Minibinder mutations at the surface of a Planctomycetota phosphoesterase

A valine in a surface loop is the landmark of this site on the target, a phosphoesterase from Planctomycetota. On one side of it runs a helix rich in aspartate and glutamate, and nearby lies the end of another helix, with a tyrosine, a glycine and a second valine. The binder is a 63-residue minibinder. All structures and outcomes here come from computation, and none was measured by experiment.

Target: MRADTRSGTTRRIHPAGLDDREGNPVLIGVLSDSHGDAQATARAVAALIAHGSEVLLHLGDICGDDVIDELVGHSSRIVFGNCDCNIDVLTQYAIGVGLQVDHPMGVIRVDGRRIAFTHGDNAGLMQQALDDGVDYLLHGHTHTVSDRHVGDTRVLCPGALHRATRYTCALLDPAHDRVRWLEIDTWTPHD

Starting binder: SEAENEALRNALKFFRERGIPLTIEKVNQLARGEDPEPVSLEDLPPEDQEQARAILAEYRRLQ

This is the structural model for those sequences.
Amino acid sequence: MRADTRSGTTRRIHPAGLDDREGNPVLIGVLSDSHGDAQATARAVAALIAHGSEVLLHLGDICGDDVIDELVGHSSRIVFGNCDCNIDVLTQYAIGVGLQVDHPMGVIRVDGRRIAFTHGDNAGLMQQALDDGVDYLLHGHTHTVSDRHVGDTRVLCPGALHRATRYTCALLDPAHDRVRWLEIDTWTPHD
Amino acid sequence: SEAENEALRNALKFFRERGIPLTIEKVNQLARGEDPEPVSLEDLPPEDQEQARAILAEYRRLQ
Repeated sequence: MRADTRSGTTRRIHPAGLDDREGNPVLIGVLSDSHGDAQATARAVAALIAHGSEVLLHLGDICGDDVIDELVGHSSRIVFGNCDCNIDVLTQYAIGVGLQVDHPMGVIRVDGRRIAFTHGDNAGLMQQALDDGVDYLLHGHTHTVSDRHVGDTRVLCPGALHRATRYTCALLDPAHDRVRWLEIDTWTPHD
Repeated sequence: SEAENEALRNALKFFRERGIPLTIEKVNQLARGEDPEPVSLEDLPPEDQEQARAILAEYRRLQ
């Protein structure tokens, strides 16, 4: 019903269907590698919002203003990938429609956890995040769902919304150290 | 509200498809009946002007 936000990372009432925990964990929707497919992006966003995401992170290879449009109206942050062209123009548009641009790497703090996100094509940035000891490192680029630990860091890829056997995004609950992958090629807003 | 967000996205899409990428501020100005420079509804083809006004009116109504 009502969200009480001050920075886009604050708590809100989460939807039914996730673990019922005391307190109100902040759920983070993670999507990547749209490659200009605004329809697949819209389906991913609808799924993430329906499952209670309070913050959306797009990890790059956006490839168009029509993809950016699908993130409008939410607390959305983006980085760009190796296939994104005219980044200055995309940044200006994204800011103008209310997105935050954290390129080439963003870091947010949610429920006491540090979460770094970057596209994944820059090995130096990936190593920098690991060296900084973040709790989560989120990346795209590989088009492959992954969930692994490197030292004390959980490294996650949500999959892709283009050129993959299945199109996926991820719902992250940092307070409970839980990840749920959502397959969006068969999801509809009314289900 | 998500209805308001969807109406906002519809307005952004309408203008972007016609080569006029808008900021949210400019969409709001247009919805209030203002012409935020350099954008003016009068510069659109007449058929697009009618559709633009309908889209903006719906967005305004949901605010």

In the starting model, the binder's first helix lies across the loop valine, target V72. Binder N5 meets target G73, binder L8, R9 and L12 gather around V72, and binder R16 reaches the acidic target residues D65, D66 and D69. Farther along, binder P21 rests on target Y93, while binder T23 and I24 meet the target helix end at G96 and V97. Mutations are always in the binder, and each trial is compared with the parent sequence, meaning the best design up to that point.

1. The mutant L12I is classed as affinity-enhancing in the prediction. Position 12, in the first helix, sits against target V72 and V97, and isoleucine keeps those contacts. What changes is around it: binder R9 gains a hydrogen bond to target H74, and binder R16 now lies against target D69, its salt-bridge partner. Isoleucine is as hydrophobic as leucine but branches closer to the backbone, so it may seat the helix a little differently on the valines. L12I is carried forward into the parent sequence.

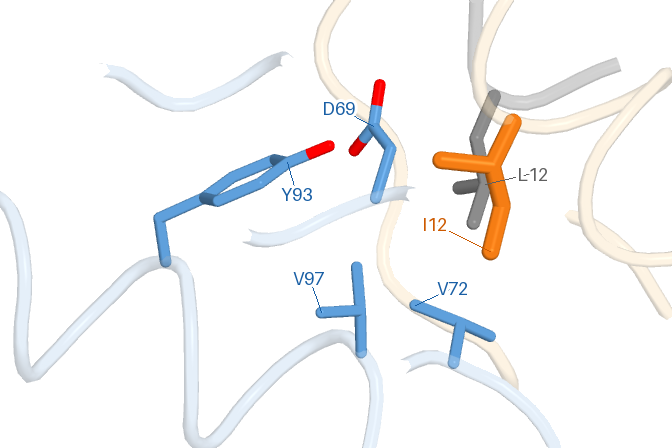
L12I with target D69, V72, Y93 and V97; in the close-ups, the old side chain is gray, the new one orange and the target's residues blue. Only one of the repeated predictions is pictured each time, with dashes for its possible hydrogen bonds; a bond that most other predictions lack is treated as absent in the text.

2. With the parent sequence as the baseline, R9F+R16E sharply lowers predicted affinity. In the parent, R9 lies against target E70 and V72 and hydrogen-bonds to H74 and the V72 backbone. R16, farther along the same helix, touches target D65, D66, D69 and Y93 and forms a salt bridge with D69. The mutant cannot be placed reliably on the target. Phenylalanine has no side-chain hydrogen-bond donor, and glutamate would bring negative charge to an acidic patch, so either could be responsible.

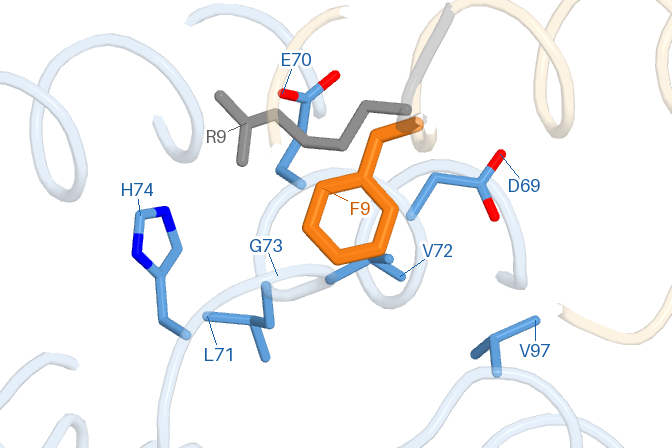
R9F, with the variant laid onto the earlier design's pose, beside target D69, E70, L71, V72, G73, H74 and V97.

3. The binder bearing R9V is predicted to fall far short of the parent sequence. Here position 9 changes alone, and again no dependable binding mode emerges. Valine is too short to reproduce arginine's reach along target E70 and V72, and its side chain cannot hydrogen-bond to H74 or the V72 backbone. I infer that this position needs a long, polar side chain, even though it lies beside a hydrophobic target residue.

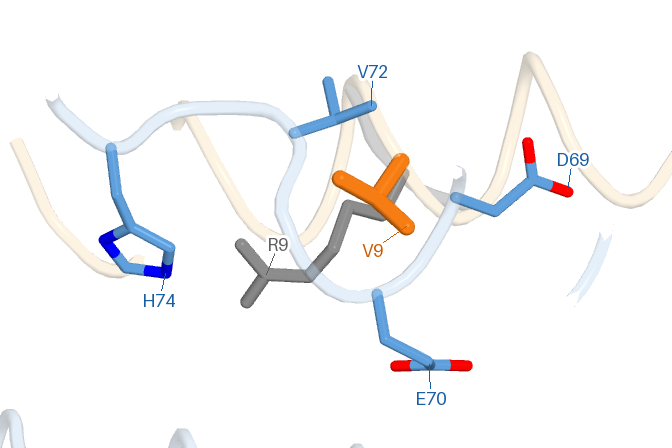
R9V, with the variant laid onto the earlier design's pose, beside target D69, E70, V72 and H74.

4. Owing to E2P+T23I, the modelled complex weakens greatly. E2, at the start of the first helix, only grazes target I49 and H74, and proline makes no consistent contact. In the binder's loop, I23 rests on target G96 as threonine did. Elsewhere, binder R16 gains a salt bridge to target D65 and a hydrogen bond to Y93, but binder I12 loses target V72, binder K13 stops lying against target D69, and binder P21 leaves target Y93. This suggests a shifted binder whose new polar bonds do not repay the lost packing, though either mutation could cause the shift.

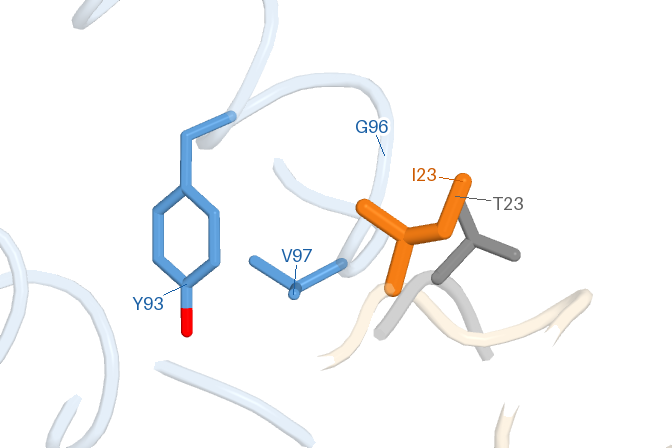
T23I with target Y93, G96 and V97.

5. The mutant N5Y+L8M is classed as strongly affinity-reducing in the prediction. Both positions are in the first helix, facing the target loop. N5 hydrogen-bonds to the backbone of target G73, whereas tyrosine stays against G73 without that bond. L8 sits firmly on target V72, whereas methionine only brushes V72 and G73. A small amide suits an exposed backbone, and branched leucine may fit the valine better than flexible methionine, but the trial cannot apportion the loss.

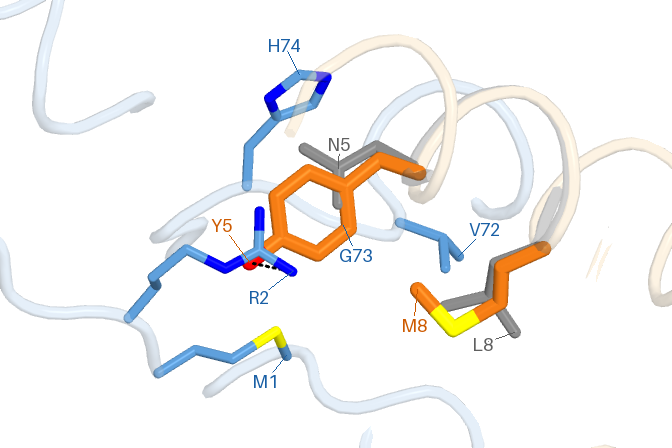
N5Y+L8M with target M1, R2, V72, G73 and H74.

6. Against the parent sequence, L22M+T23H lowers the expected affinity by a wide margin. Both positions are in the loop leading to the binder's second helix. L22 is only marginally in contact with target V97, and methionine is similarly marginal against Y93 and V97. H23 keeps threonine's contact with target G96. These contacts do not explain the drop. Threonine often caps the start of a helix, so the binder's own structure may be affected, but that is a guess and neither mutation is isolated.

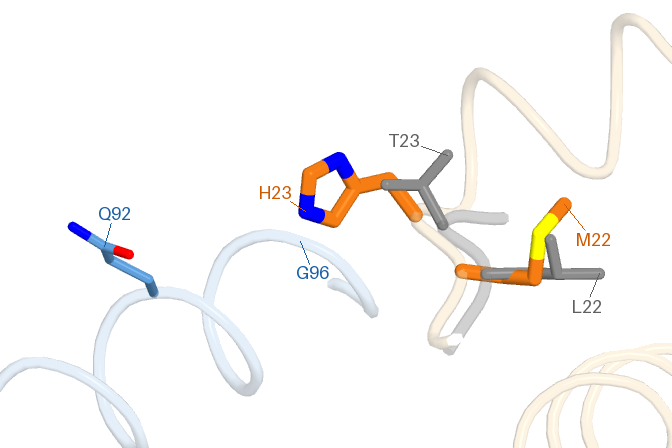
L22M+T23H with target Q92 and G96.

7. The binder bearing L8V underperforms the parent sequence in the prediction. Leucine reaches target V72, while the shorter valine only skims V72 and G73. Binder I12, one helical turn away, loses its own contact with V72 too. Hydrophobicity alone is apparently not enough at position 8. Taken with the light contact made by methionine, this suggests that leucine's length and shape both help it cover V72.

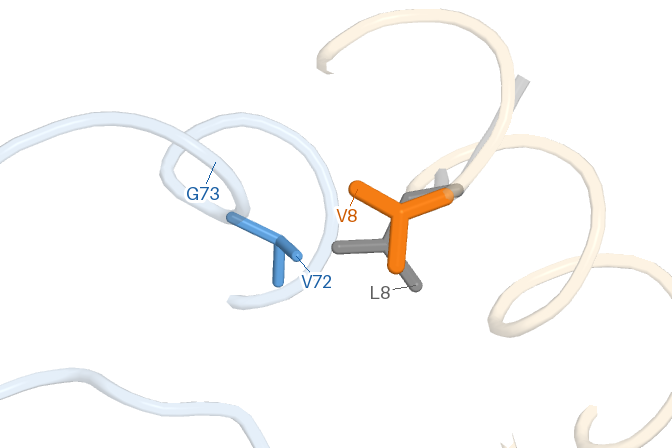
L8V with target V72 and G73.

8. With E2S+K13I, the computed complex becomes much weaker. Serine at position 2 loses glutamate's faint contact with target I49 and H74. In the parent, K13 extends from the first helix along target D69 and forms a salt bridge with E70. Isoleucine still touches D69 but has no charge to offer E70. The missing salt bridge is the more obvious suspect, although E2S may contribute.

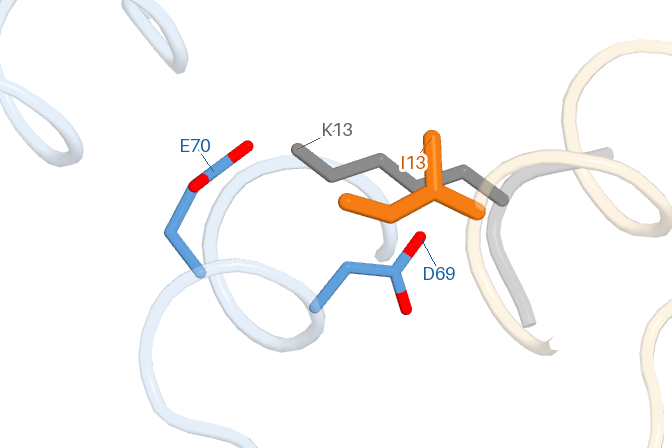
K13I with target D69 and E70.

9. The mutant I24N is classed as affinity-reducing in the prediction. I24, at the start of the second helix, makes a backbone-to-backbone hydrogen bond with target G96 and leans on V97. Asparagine keeps both and adds a hydrogen bond to the V97 backbone, yet binder I12 loses contact with target V72. A polar amide probably fits poorly at the edge of this hydrophobic cluster, and the extra bond does not appear to compensate.

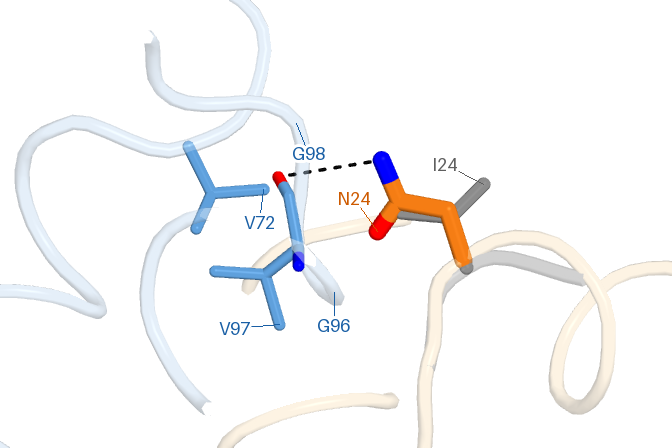
I24N with target V72, G96, V97 and G98.

10. Taking the parent sequence as the baseline, K13H greatly lowers predicted affinity. Histidine still lies against target D69, but lysine's salt bridge with E70 becomes an ordinary hydrogen bond. Histidine is shorter and mostly uncharged at neutral pH. With nothing else mutated, the result points to a need for positive charge and reach at position 13, which would also fit the isoleucine variant.

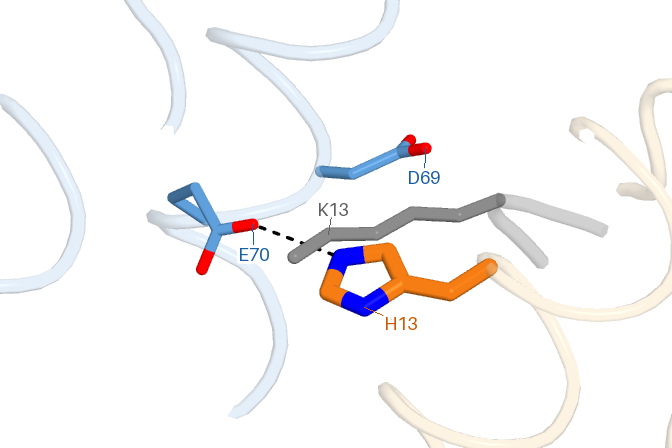
K13H with target D69 and E70.

11. The binder bearing K13R+I24L is predicted to outperform the parent sequence. Arginine preserves lysine's contact with target D69 and its salt bridge with E70, and its guanidinium group is well suited to pairing with a carboxylate. Leucine retains the backbone hydrogen bond to target G96 and the contact with V97, and also reaches G98. Each mutation keeps the chemistry of its position while changing the shape, and neither can be credited alone. Both are carried forward, joining L12I in the parent sequence.

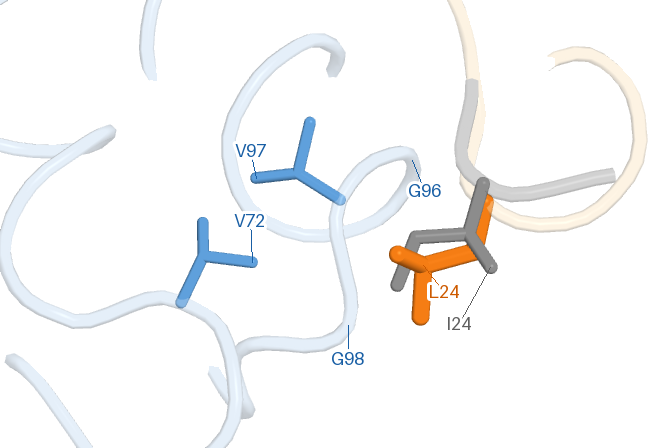
I24L with target V72, G96, V97 and G98.

12. As a result of R16H, the modelled complex weakens severely. Arginine stretches across target D65, D66, D69 and Y93, with a salt bridge to D69, and with histidine the prediction no longer settles on a trustworthy placement. A short, largely neutral ring presumably cannot span this patch or complement its charge. That agrees with the earlier glutamate variant and shows that changing position 16 alone is enough to upset the model.

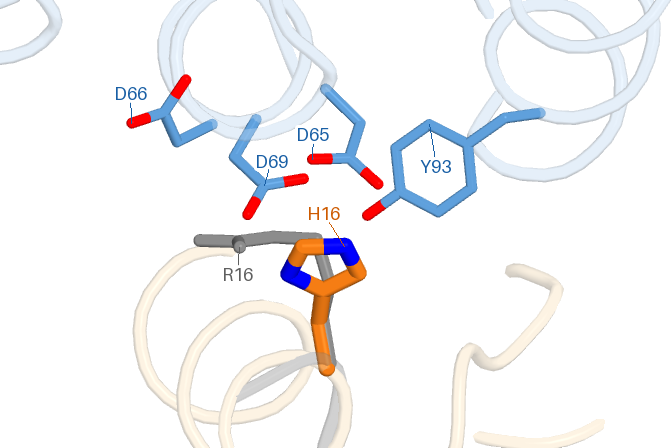
R16H, with the variant laid onto the earlier design's pose, beside target D65, D66, D69 and Y93.

13. The mutant N5E is classed as strongly affinity-reducing in the prediction. Asparagine sits against target G73 and hydrogen-bonds to its backbone, while the glutamate variant has no reliable bound arrangement. Glutamate is longer, negatively charged and unable to donate a side-chain hydrogen bond. Since tyrosine also lacked the bond to G73, a compact amide seems to be what fits here.

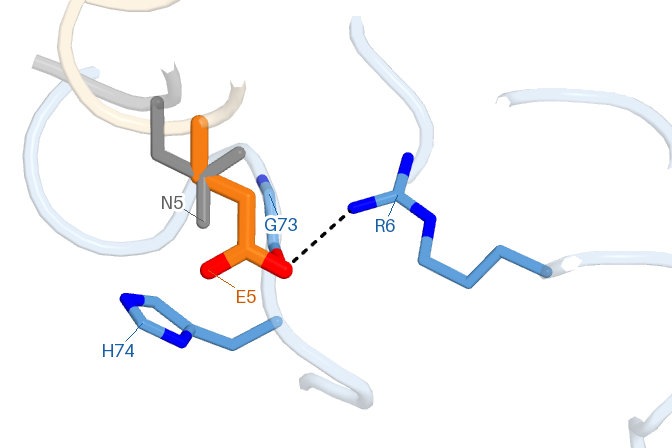
N5E with target R6, G73 and H74.

14. Relative to the parent sequence, R13M lowers the computed affinity steeply. Arginine runs along target D69 and pairs with E70, but with methionine the binder's position on the target becomes uncertain. Methionine keeps much of the length and none of the charge. The simplest reading of all the variants at position 13 is that charge matters, since lysine and arginine are tolerated and designs with isoleucine, histidine or methionine fare badly.

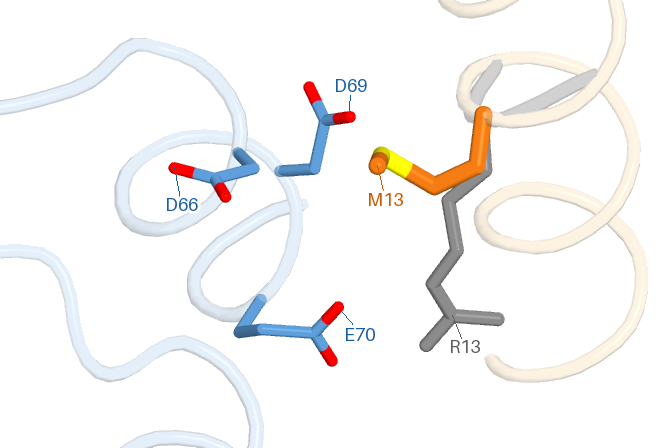
R13M, with the variant laid onto the earlier design's pose, beside target D66, D69 and E70.

15. The binder bearing L22Y is expected to perform far below the parent sequence. Tyrosine, like leucine, makes only glancing contact with target V97, and the visible change is that binder L24 loses target G98. That hardly explains so large a drop. Replacing L22 may disturb the loop that positions the second helix, which could also apply to the methionine variant.

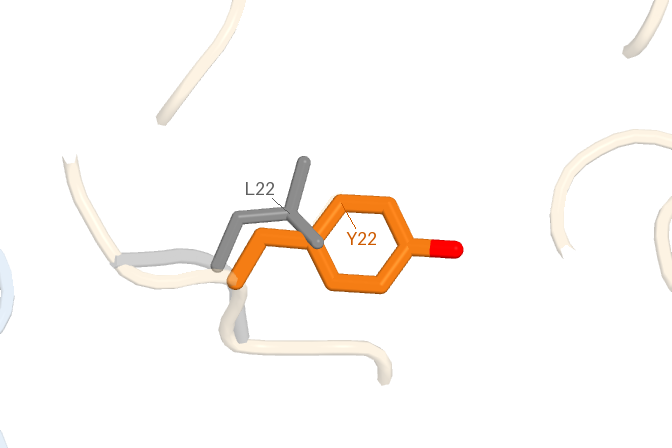
L22Y, with no target residue close enough to be drawn.

16. Because of I12S, the predicted complex weakens drastically. Isoleucine bridges target V72 and V97, and the serine variant yields no credible docking. Small, polar serine would leave a gap between the valines, where both leucine and isoleucine supply hydrophobic bulk. That bulk probably anchors the middle of the interface.

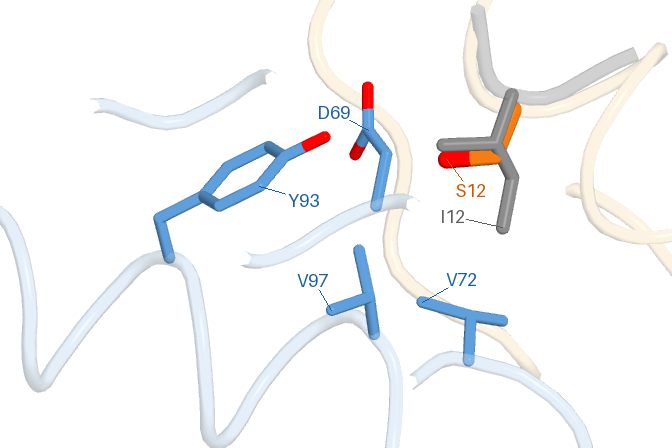
I12S with target D69, V72, Y93 and V97.

The best design overall comes from trial 11 and carries L12I+K13R+I24L. It is predicted to bind better than the starting design, and its interface is modelled with confidence.

Final binder: SEAENEALRNAIRFFRERGIPLTLEKVNQLARGEDPEPVSLEDLPPEDQEQARAILAEYRRLQ

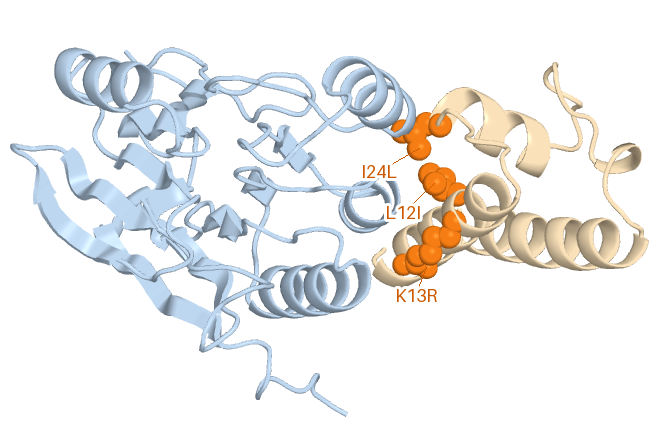
The whole final complex, with the target pale blue, the binder pale orange and the side chains that differ from the start shown as orange spheres.

For this target, the predictions favor a hydrophobic center flanked by specific polar contacts. Target V72 and V97 are best covered by branched aliphatic side chains: leucine at binder position 8, isoleucine at 12, and leucine or isoleucine at 24, whose backbone bonds to target G96. The acidic helix calls for long, positive side chains, with arginine or lysine at binder position 13 for target E70 and arginine at 16 for target D69. Along the target loop, the models favor binder N5 for the G73 backbone and binder R9 for H74 and the V72 backbone.

They disfavor short or polar residues against the valines, neutral or acidic replacements for the basic residues, and loss of the amide at position 5. The binder loop from P21 to T23, which meets target Y93 and G96, is also best left as it is, since every design altered there is predicted to bind much more weakly, even where the direct contacts hardly change.